Mutating a nanobody against a DUF2380 protein from Acidiphilium

The nanobody covers a surface made mostly of strands and their adjoining loops, with a small piece of helix. This patch of the target, a DUF2380 domain-containing protein from Acidiphilium, mixes hydrophobic and aromatic side chains with serines and charged groups. All structures and binding outcomes here are computed predictions, and none has been measured in an experiment.

Target sequence: MAFCIGPSVALAHQPTAGAKILVEPFDLFDTSIDHRAFVLADQKRWLVDAVTAMRSELADNKKLTVVNGAVTERATASALNSYQHPSACRSCAIDAARSAGAQYVFIGSIHKVSDLIIYMRGELDSVGHSQPLMVKSMEVKADNKTMILRAAATMVSAINRNLLLKNERP

Starting nanobody: QVQLVESGGGLVRPGGSLRLSCAASGSLSSEVVMGWYRQAPGKQRELVARITTSGRADYADSVKGRFTISRDNAKNAVYLQMNSLKPEDTAVYYCNAIDIDRNPRQYWGQGTQVTVSS

Here is the predicted structure of the unmutated complex.
């Protein structure tokens, strides 16, 4: 009888190894007055670099399987229909994750308020939960590739920490 | 529900000064950008100044060196000190808040008139 109430019951509530995560491309919300074409092109490229880096870094977590980028784009396009921003439709992002067989979805965005005032916002959702597992906003100290990639790496660390906490550390 | 309430507008002669105030009623998140926009008759609304919770500020070129934005985080209030006012500064001035944590959500005040004329 005592053997039925051990710690192993608590671990049964956590995702098993190989849980899938869908990582959405970053949305860009730009209310700055900087409309120069090369600046806009650089930002779009850096956001692609950021999501690519996040997917690669998350793939190092042996407890996760990262949904392929091309599969992600198709699932997102199907779930959003005419909607332009995954970050504006949490339910659409969850639907994309569900259709891709993923248990988790990450929704990232860059909010460029000016050339000097830039934030990265990240949200981690579980398909089975009504509330996000994580919402994190952080100031990006400069509008360049290095600082955008550093912020993305911080988001990866936050994702991994949240998933470790759900599994209760030994 | 967040509401922004402006005060401090009025009529002033060229070269004069005014100080605008804006306070938020209700709850804002911890990462909020507050600022001022203006709109003259027949023109588009344009940025004047904005400031982060950490105090980093951004100004339109036309007001740099003449206007100073500041904030009181405890009161969720933002202020605009306008010096060396010119007739072209005549506009309705709107308080703005961008709540980054709420993906982002913008809030606007009703506006306060600033008129610079002799």

Residues are numbered sequentially along each chain, without an antibody numbering scheme. Each design is made from the best one so far, called the parent, and is compared with it.

1. What happens when V33Y in CDR1 is combined with I100H in CDR3? The modelled interaction gets weaker. In the parent, binder Val33 rests against target Val113 and Tyr119, and binder Ile100 against target His111 and Tyr119. The mutant cannot be placed reliably, so its contacts are unknown. Two more polar rings may fit this patch less well than the aliphatic side chains, but neither mutation can be blamed alone. Both are dropped.

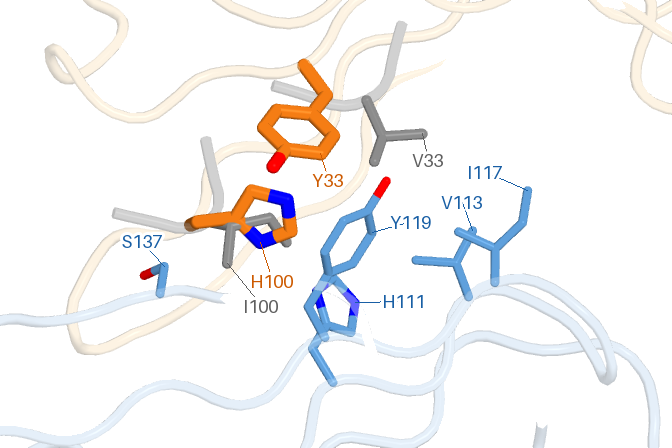
V33Y and I100H, with old side chains in gray, new ones in orange, and target His111, Val113, Ile117, Tyr119 and Ser137 in blue. The close-ups each come from a single predicted structure, whose polar contacts are dashed; only those that persist from model to model count as bonds in the text.

2. How does the binder respond to S29G in CDR1? Predicted affinity increases greatly. Neither serine nor glycine makes a lasting contact with the target here, although the backbone of binder Ile100 gains a hydrogen bond to target Arg121. Glycine allows backbone shapes that other residues disfavor, so it may help indirectly by letting the loops settle differently. This design becomes the parent.

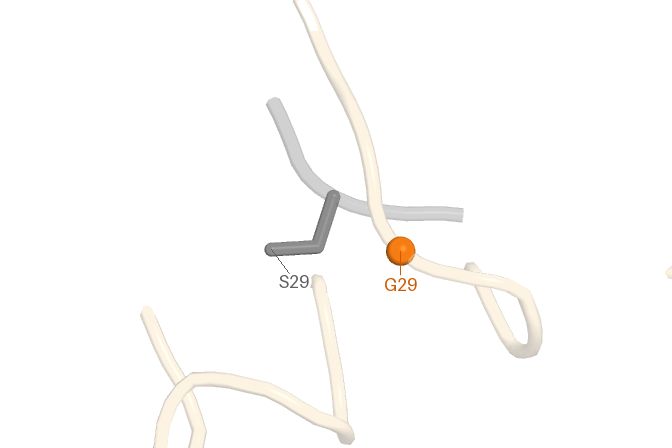
S29G, with no target residue near enough to be drawn.

3. What does reversing a charge in CDR2 with R56D do? It is predicted to impair binding. Binder Arg56 forms a salt bridge with target Glu139 and hydrogen bonds to the backbone of target Leu116 and Lys141. Aspartate gives these up and puts a negative charge beside Glu139, while the bond from binder Ile100 to target Arg121 also disappears. Target Lys141 gains a salt bridge to the aspartate and a hydrogen bond to binder Ser54, apparently too little to compensate. Arg56 stays.

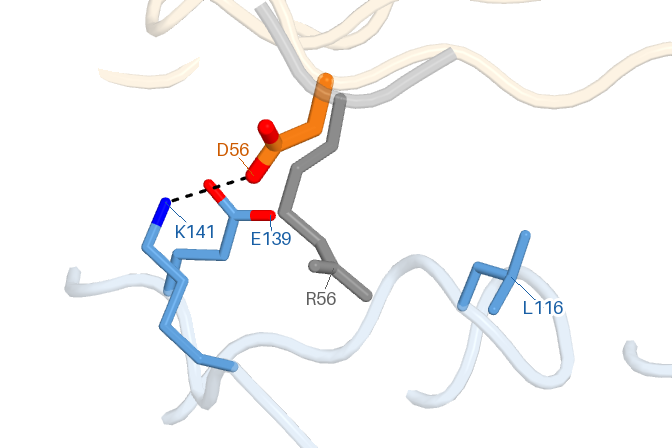
R56D with target Leu116, Glu139 and Lys141.

4. What follows from P104K in CDR3? Predicted affinity decreases. Proline and lysine both lie against target His111, so the contacts do not explain the difference. One possibility is that a long, charged side chain is awkward to accommodate at this spot. The mutation is set aside.

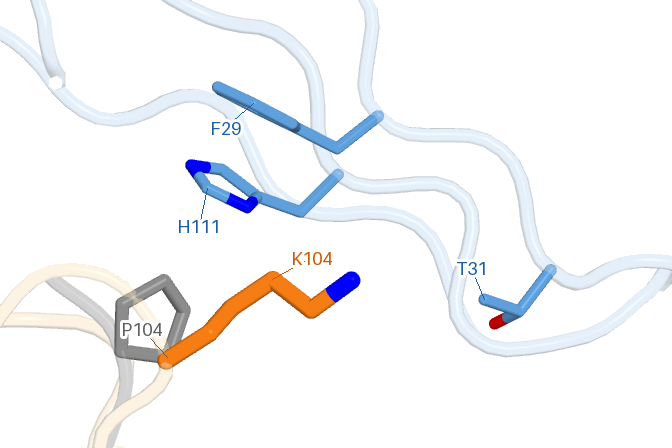
P104K with target Phe29, Thr31 and His111.

5. Does it matter if D58E lengthens an acidic side chain in CDR2? Yes, the modelled interaction gets stronger. Both acids hydrogen bond to target Ser114. Elsewhere, binder Asp101 comes to rest on target Val135, and binder Arg50 loses its packing against target Val113. The extra methylene may let the binder reach Ser114 from a more comfortable position. D58E joins S29G in the parent.

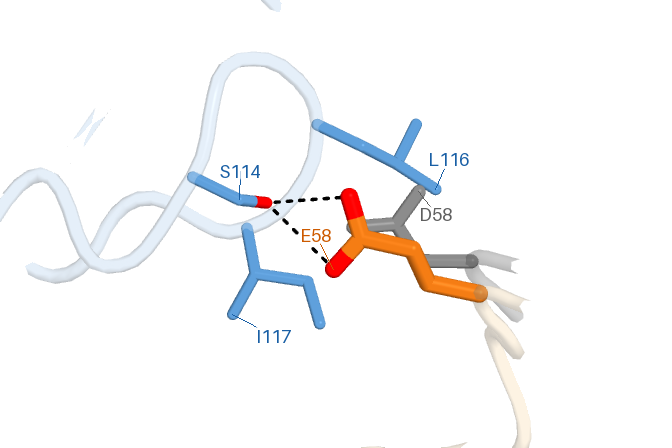
D58E with target Ser114, Leu116 and Ile117.

6. How does R50L in CDR2 fare? It is predicted to impair binding. Leucine sits against target Ile117, as arginine does. Binder Glu31, Val33 and Glu58 gain contacts with target Tyr119, Val113 and Leu116, respectively, while binder Asp101 loses its contact with target Val135. These exchanges offer no clear explanation, though leucine may lack the reach or the polar tip that suits this site. The parent keeps Arg50.

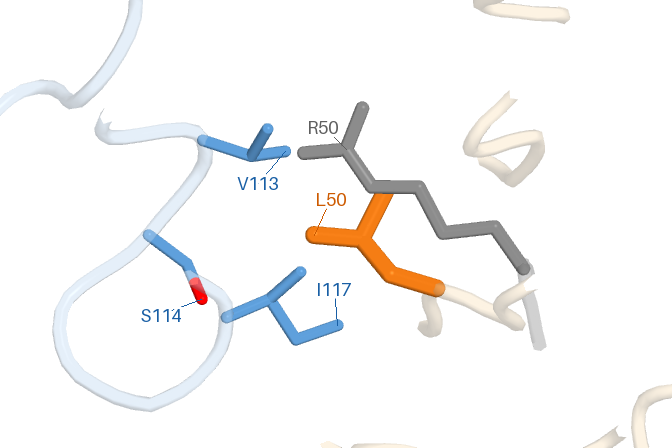
R50L with target Val113, Ser114 and Ile117.

7. What comes of placing an aromatic ring in CDR3 with I100Y? Predicted affinity decreases sharply. Binder Ile100 lies against target Tyr119 and Ser137, with its backbone bonded to target Arg121. Tyrosine contacts target His111, Val113 and Tyr119, and its backbone bonds to Ser137 instead. Binder Asn103 also loses its hold on target Ser87 and Arg121, and binder Asp101 leaves target Val135. The larger ring seems to find room at the expense of the rest of the loop, and it is not kept.

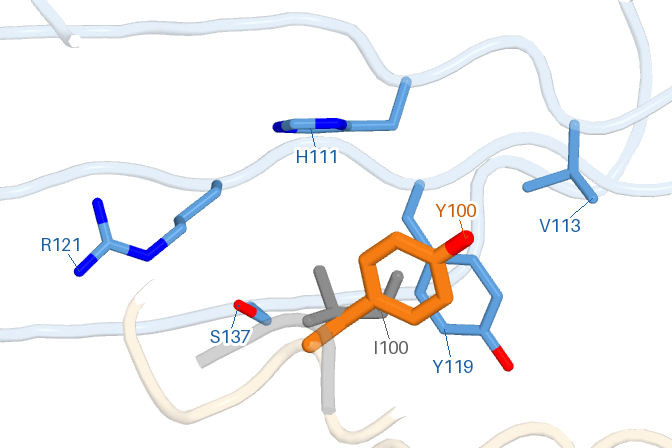
I100Y with target His111, Val113, Tyr119, Arg121 and Ser137.

8. What is the effect of A57T in CDR2? Predicted affinity is essentially unchanged. Binder Ala57 only grazes target Leu116, and threonine has no consistent partner. Neighboring Glu58 gains packing against target Leu116 and Ile117, while binder Asp101 loses it against target Val135. The side chain at position 57 appears peripheral to the interface, and the parent stays as it is.

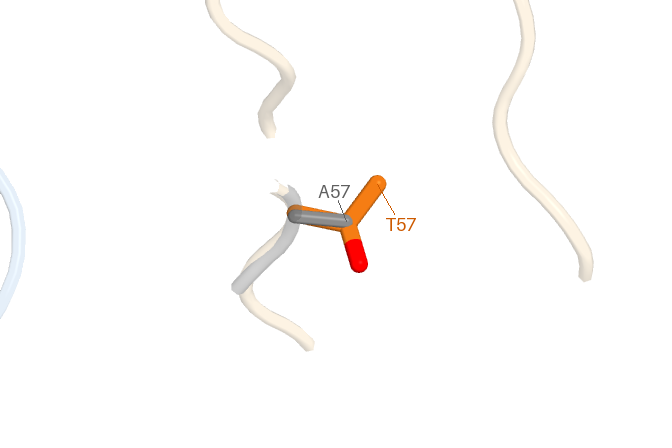
A57T, with no target residue close enough to appear.

9. What if two tyrosines enter together, R50Y in CDR2 and N103Y in CDR3? The modelled interaction is about as strong as before. Binder Tyr50 adds target Val113 and Ser114 to arginine's contact with Ile117. Binder Tyr103 meets target Phe29 and Ala88, replacing asparagine's bond to the target Ser87 backbone and its packing against target Arg121. The binder shifts, and its Ile100 and Asp101 lose their backbone bonds to Arg121. New packing may offset lost hydrogen bonds, but the two mutations' effects cannot be separated. Neither is carried forward.

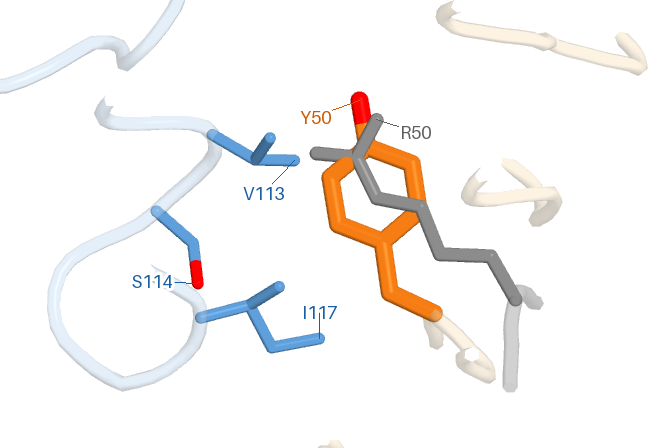
R50Y with target Val113, Ser114 and Ile117.

10. How do R56E in CDR2 and I100L in CDR3 act together? The modelled interaction gets much weaker. Binder Glu56 only brushes target Glu139 and Lys141, without arginine's salt bridge or its bonds to the target backbone. Binder Leu100 contacts target His111 and Tyr119 but lacks isoleucine's backbone bond to target Arg121. The binder moves, and its Thr52 and Ser54 lose contacts with Glu139. As in design 3, an acid at position 56 may be unwelcome near Glu139, though leucine could share the responsibility. Both mutations are discarded.

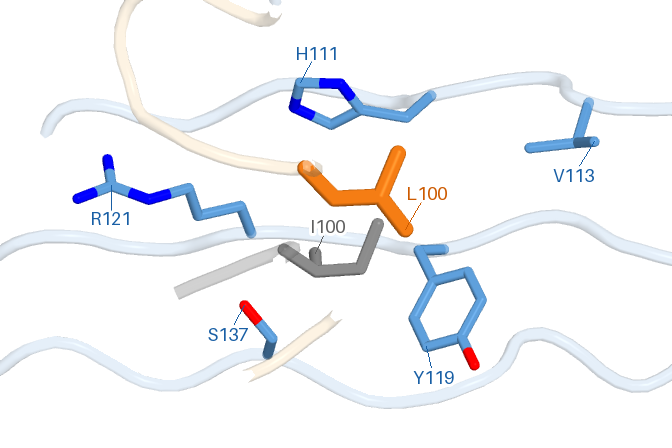
I100L with target His111, Val113, Tyr119, Arg121 and Ser137.

11. What happens when E58I puts a hydrophobic side chain in CDR2? Predicted affinity decreases steeply. Binder Glu58 hydrogen bonds to target Ser114, which an isoleucine side chain cannot do. Losing that bond is a plausible cause, but the mutant's placement is too uncertain for its contacts to be read. Glu58 remains.

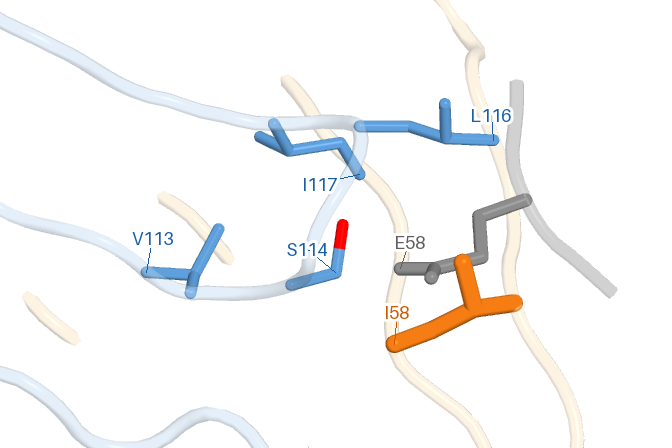
E58I with target Val113, Ser114, Leu116 and Ile117.

12. What does R50H do in CDR2? It is predicted to impair binding severely. Where arginine rests against target Ile117, histidine hardly reaches that residue or target Val113. The changes elsewhere resemble those with R50L, including the loss of binder Asp101's contact with target Val135. Histidine and leucine may both be too short, which would fit the longer tyrosine being tolerated as part of design 9. The parent is unchanged.

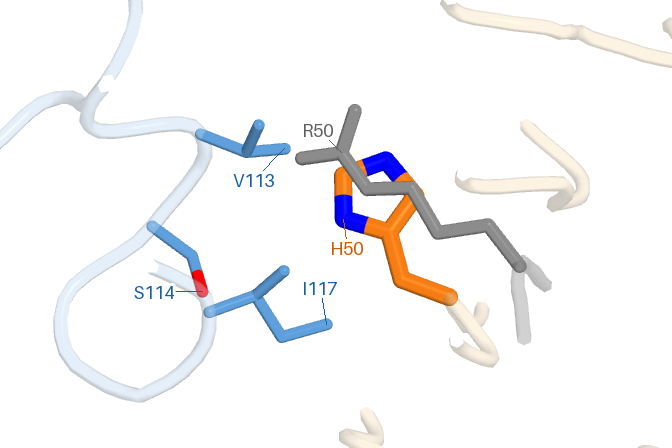
R50H with target Val113, Ser114 and Ile117.

13. What results from two smaller residues, T52S in CDR2 and P104G in CDR3? The modelled interaction gets much stronger. Binder Ser52 keeps threonine's contact with target Ile117 and hydrogen bonds to target Glu139, which threonine only leans against. Binder Gly104 retains little of proline's contact with target His111. Elsewhere, binder Val33 and Glu31 gain packing against target Val113 and Met138, respectively, although Glu31 approaches the like charge of Glu139 and binder Arg56 loses its salt bridge. The new hydrogen bond, a more flexible CDR3, or both could account for the gain. Both mutations enter the parent.

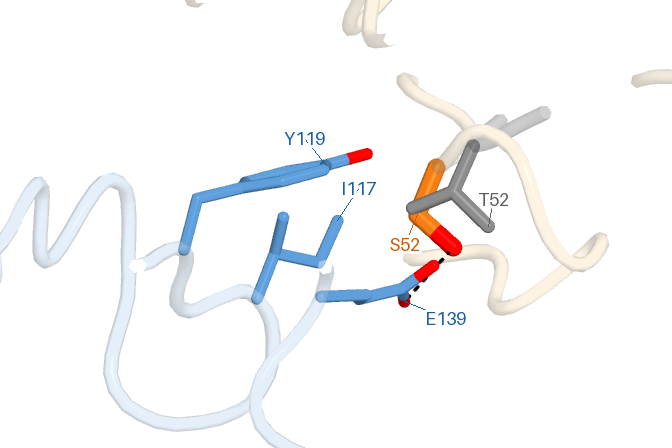
T52S with target Ile117, Tyr119 and Glu139.

14. How does pairing S54T in CDR2 with N103R in CDR3 turn out? Predicted affinity holds roughly level. Binder Thr54 preserves serine's hydrogen bonds to target Glu139 and adds some packing. Binder Arg103 still bonds to the target Ser87 backbone, but trades asparagine's side-chain partners, target Ser87, Ser109 and His111, for a salt bridge with target Glu123. It also brings a positive charge close to target Arg121. Gains and costs may cancel, and neither mutation is adopted.

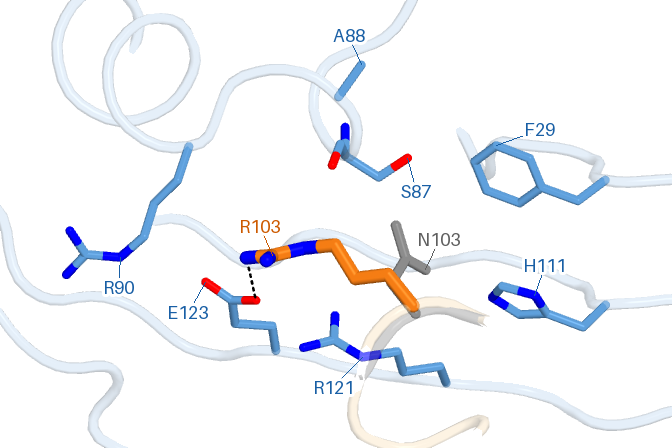
N103R with target Phe29, Ser87, Ala88, Arg90, His111, Arg121 and Glu123.

15. What changes with E58H in CDR2? The modelled interaction gets weaker. In this parent, Glu58 hydrogen bonds to target Ser114 and lies along target Leu116 and Ile117. Histidine merely rests against Ser114, and binder Glu31 and Arg56 lose packing against target Met138 and Leu116, respectively. Together with D58E and E58I, this suggests that the site prefers a flexible acid able to accept the serine's hydrogen bond. Glu58 is retained.

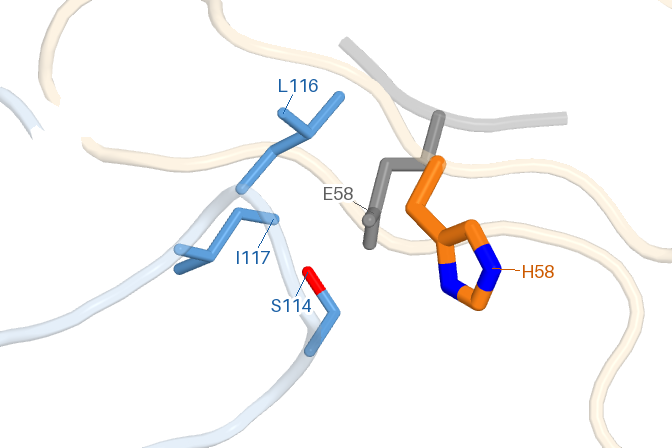
E58H with target Ser114, Leu116 and Ile117.

The best design overall is design 13, which carries S29G, T52S, D58E and P104G. Its predicted binding is far stronger than that of the starting nanobody, and its interface is modelled with confidence.

Final nanobody: QVQLVESGGGLVRPGGSLRLSCAASGSLGSEVVMGWYRQAPGKQRELVARISTSGRAEYADSVKGRFTISRDNAKNAVYLQMNSLKPEDTAVYYCNAIDIDRNGRQYWGQGTQVTVSS

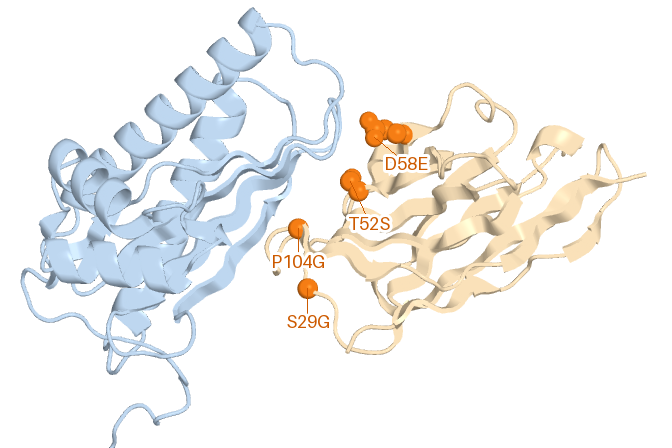
The whole final complex, with the target in pale blue, the binder in pale orange and the side chains that differ from the start as orange spheres.

Against this target, the predictions favor modestly sized hydrophobic side chains supported by hydrogen bonds. Binder Val33 and Ile100 cover the patch around target Val113 and Tyr119. The backbones of binder Ile100 and Asp101 bond to target Arg121, and binder Asn103 reaches target Ser87, Ser109 and His111. Glycine is favored at binder position 29, despite making no steady contact.

In CDR2, the predictions favor small hydroxyl side chains at positions 52 and 54 facing target Glu139, although the benefit of Ser52 is seen only together with binder Gly104. They also favor a long side chain at 50, arginine at 56 to bond to the backbone of target Leu116 and Lys141, and glutamate at 58 for target Ser114. They disfavor leucine or histidine at binder position 50, an acid at 56, isoleucine or histidine at 58, tyrosine at 100 and lysine at 104. Histidine and leucine at 100 also accompany weaker predicted binding, but each appears only alongside another mutation.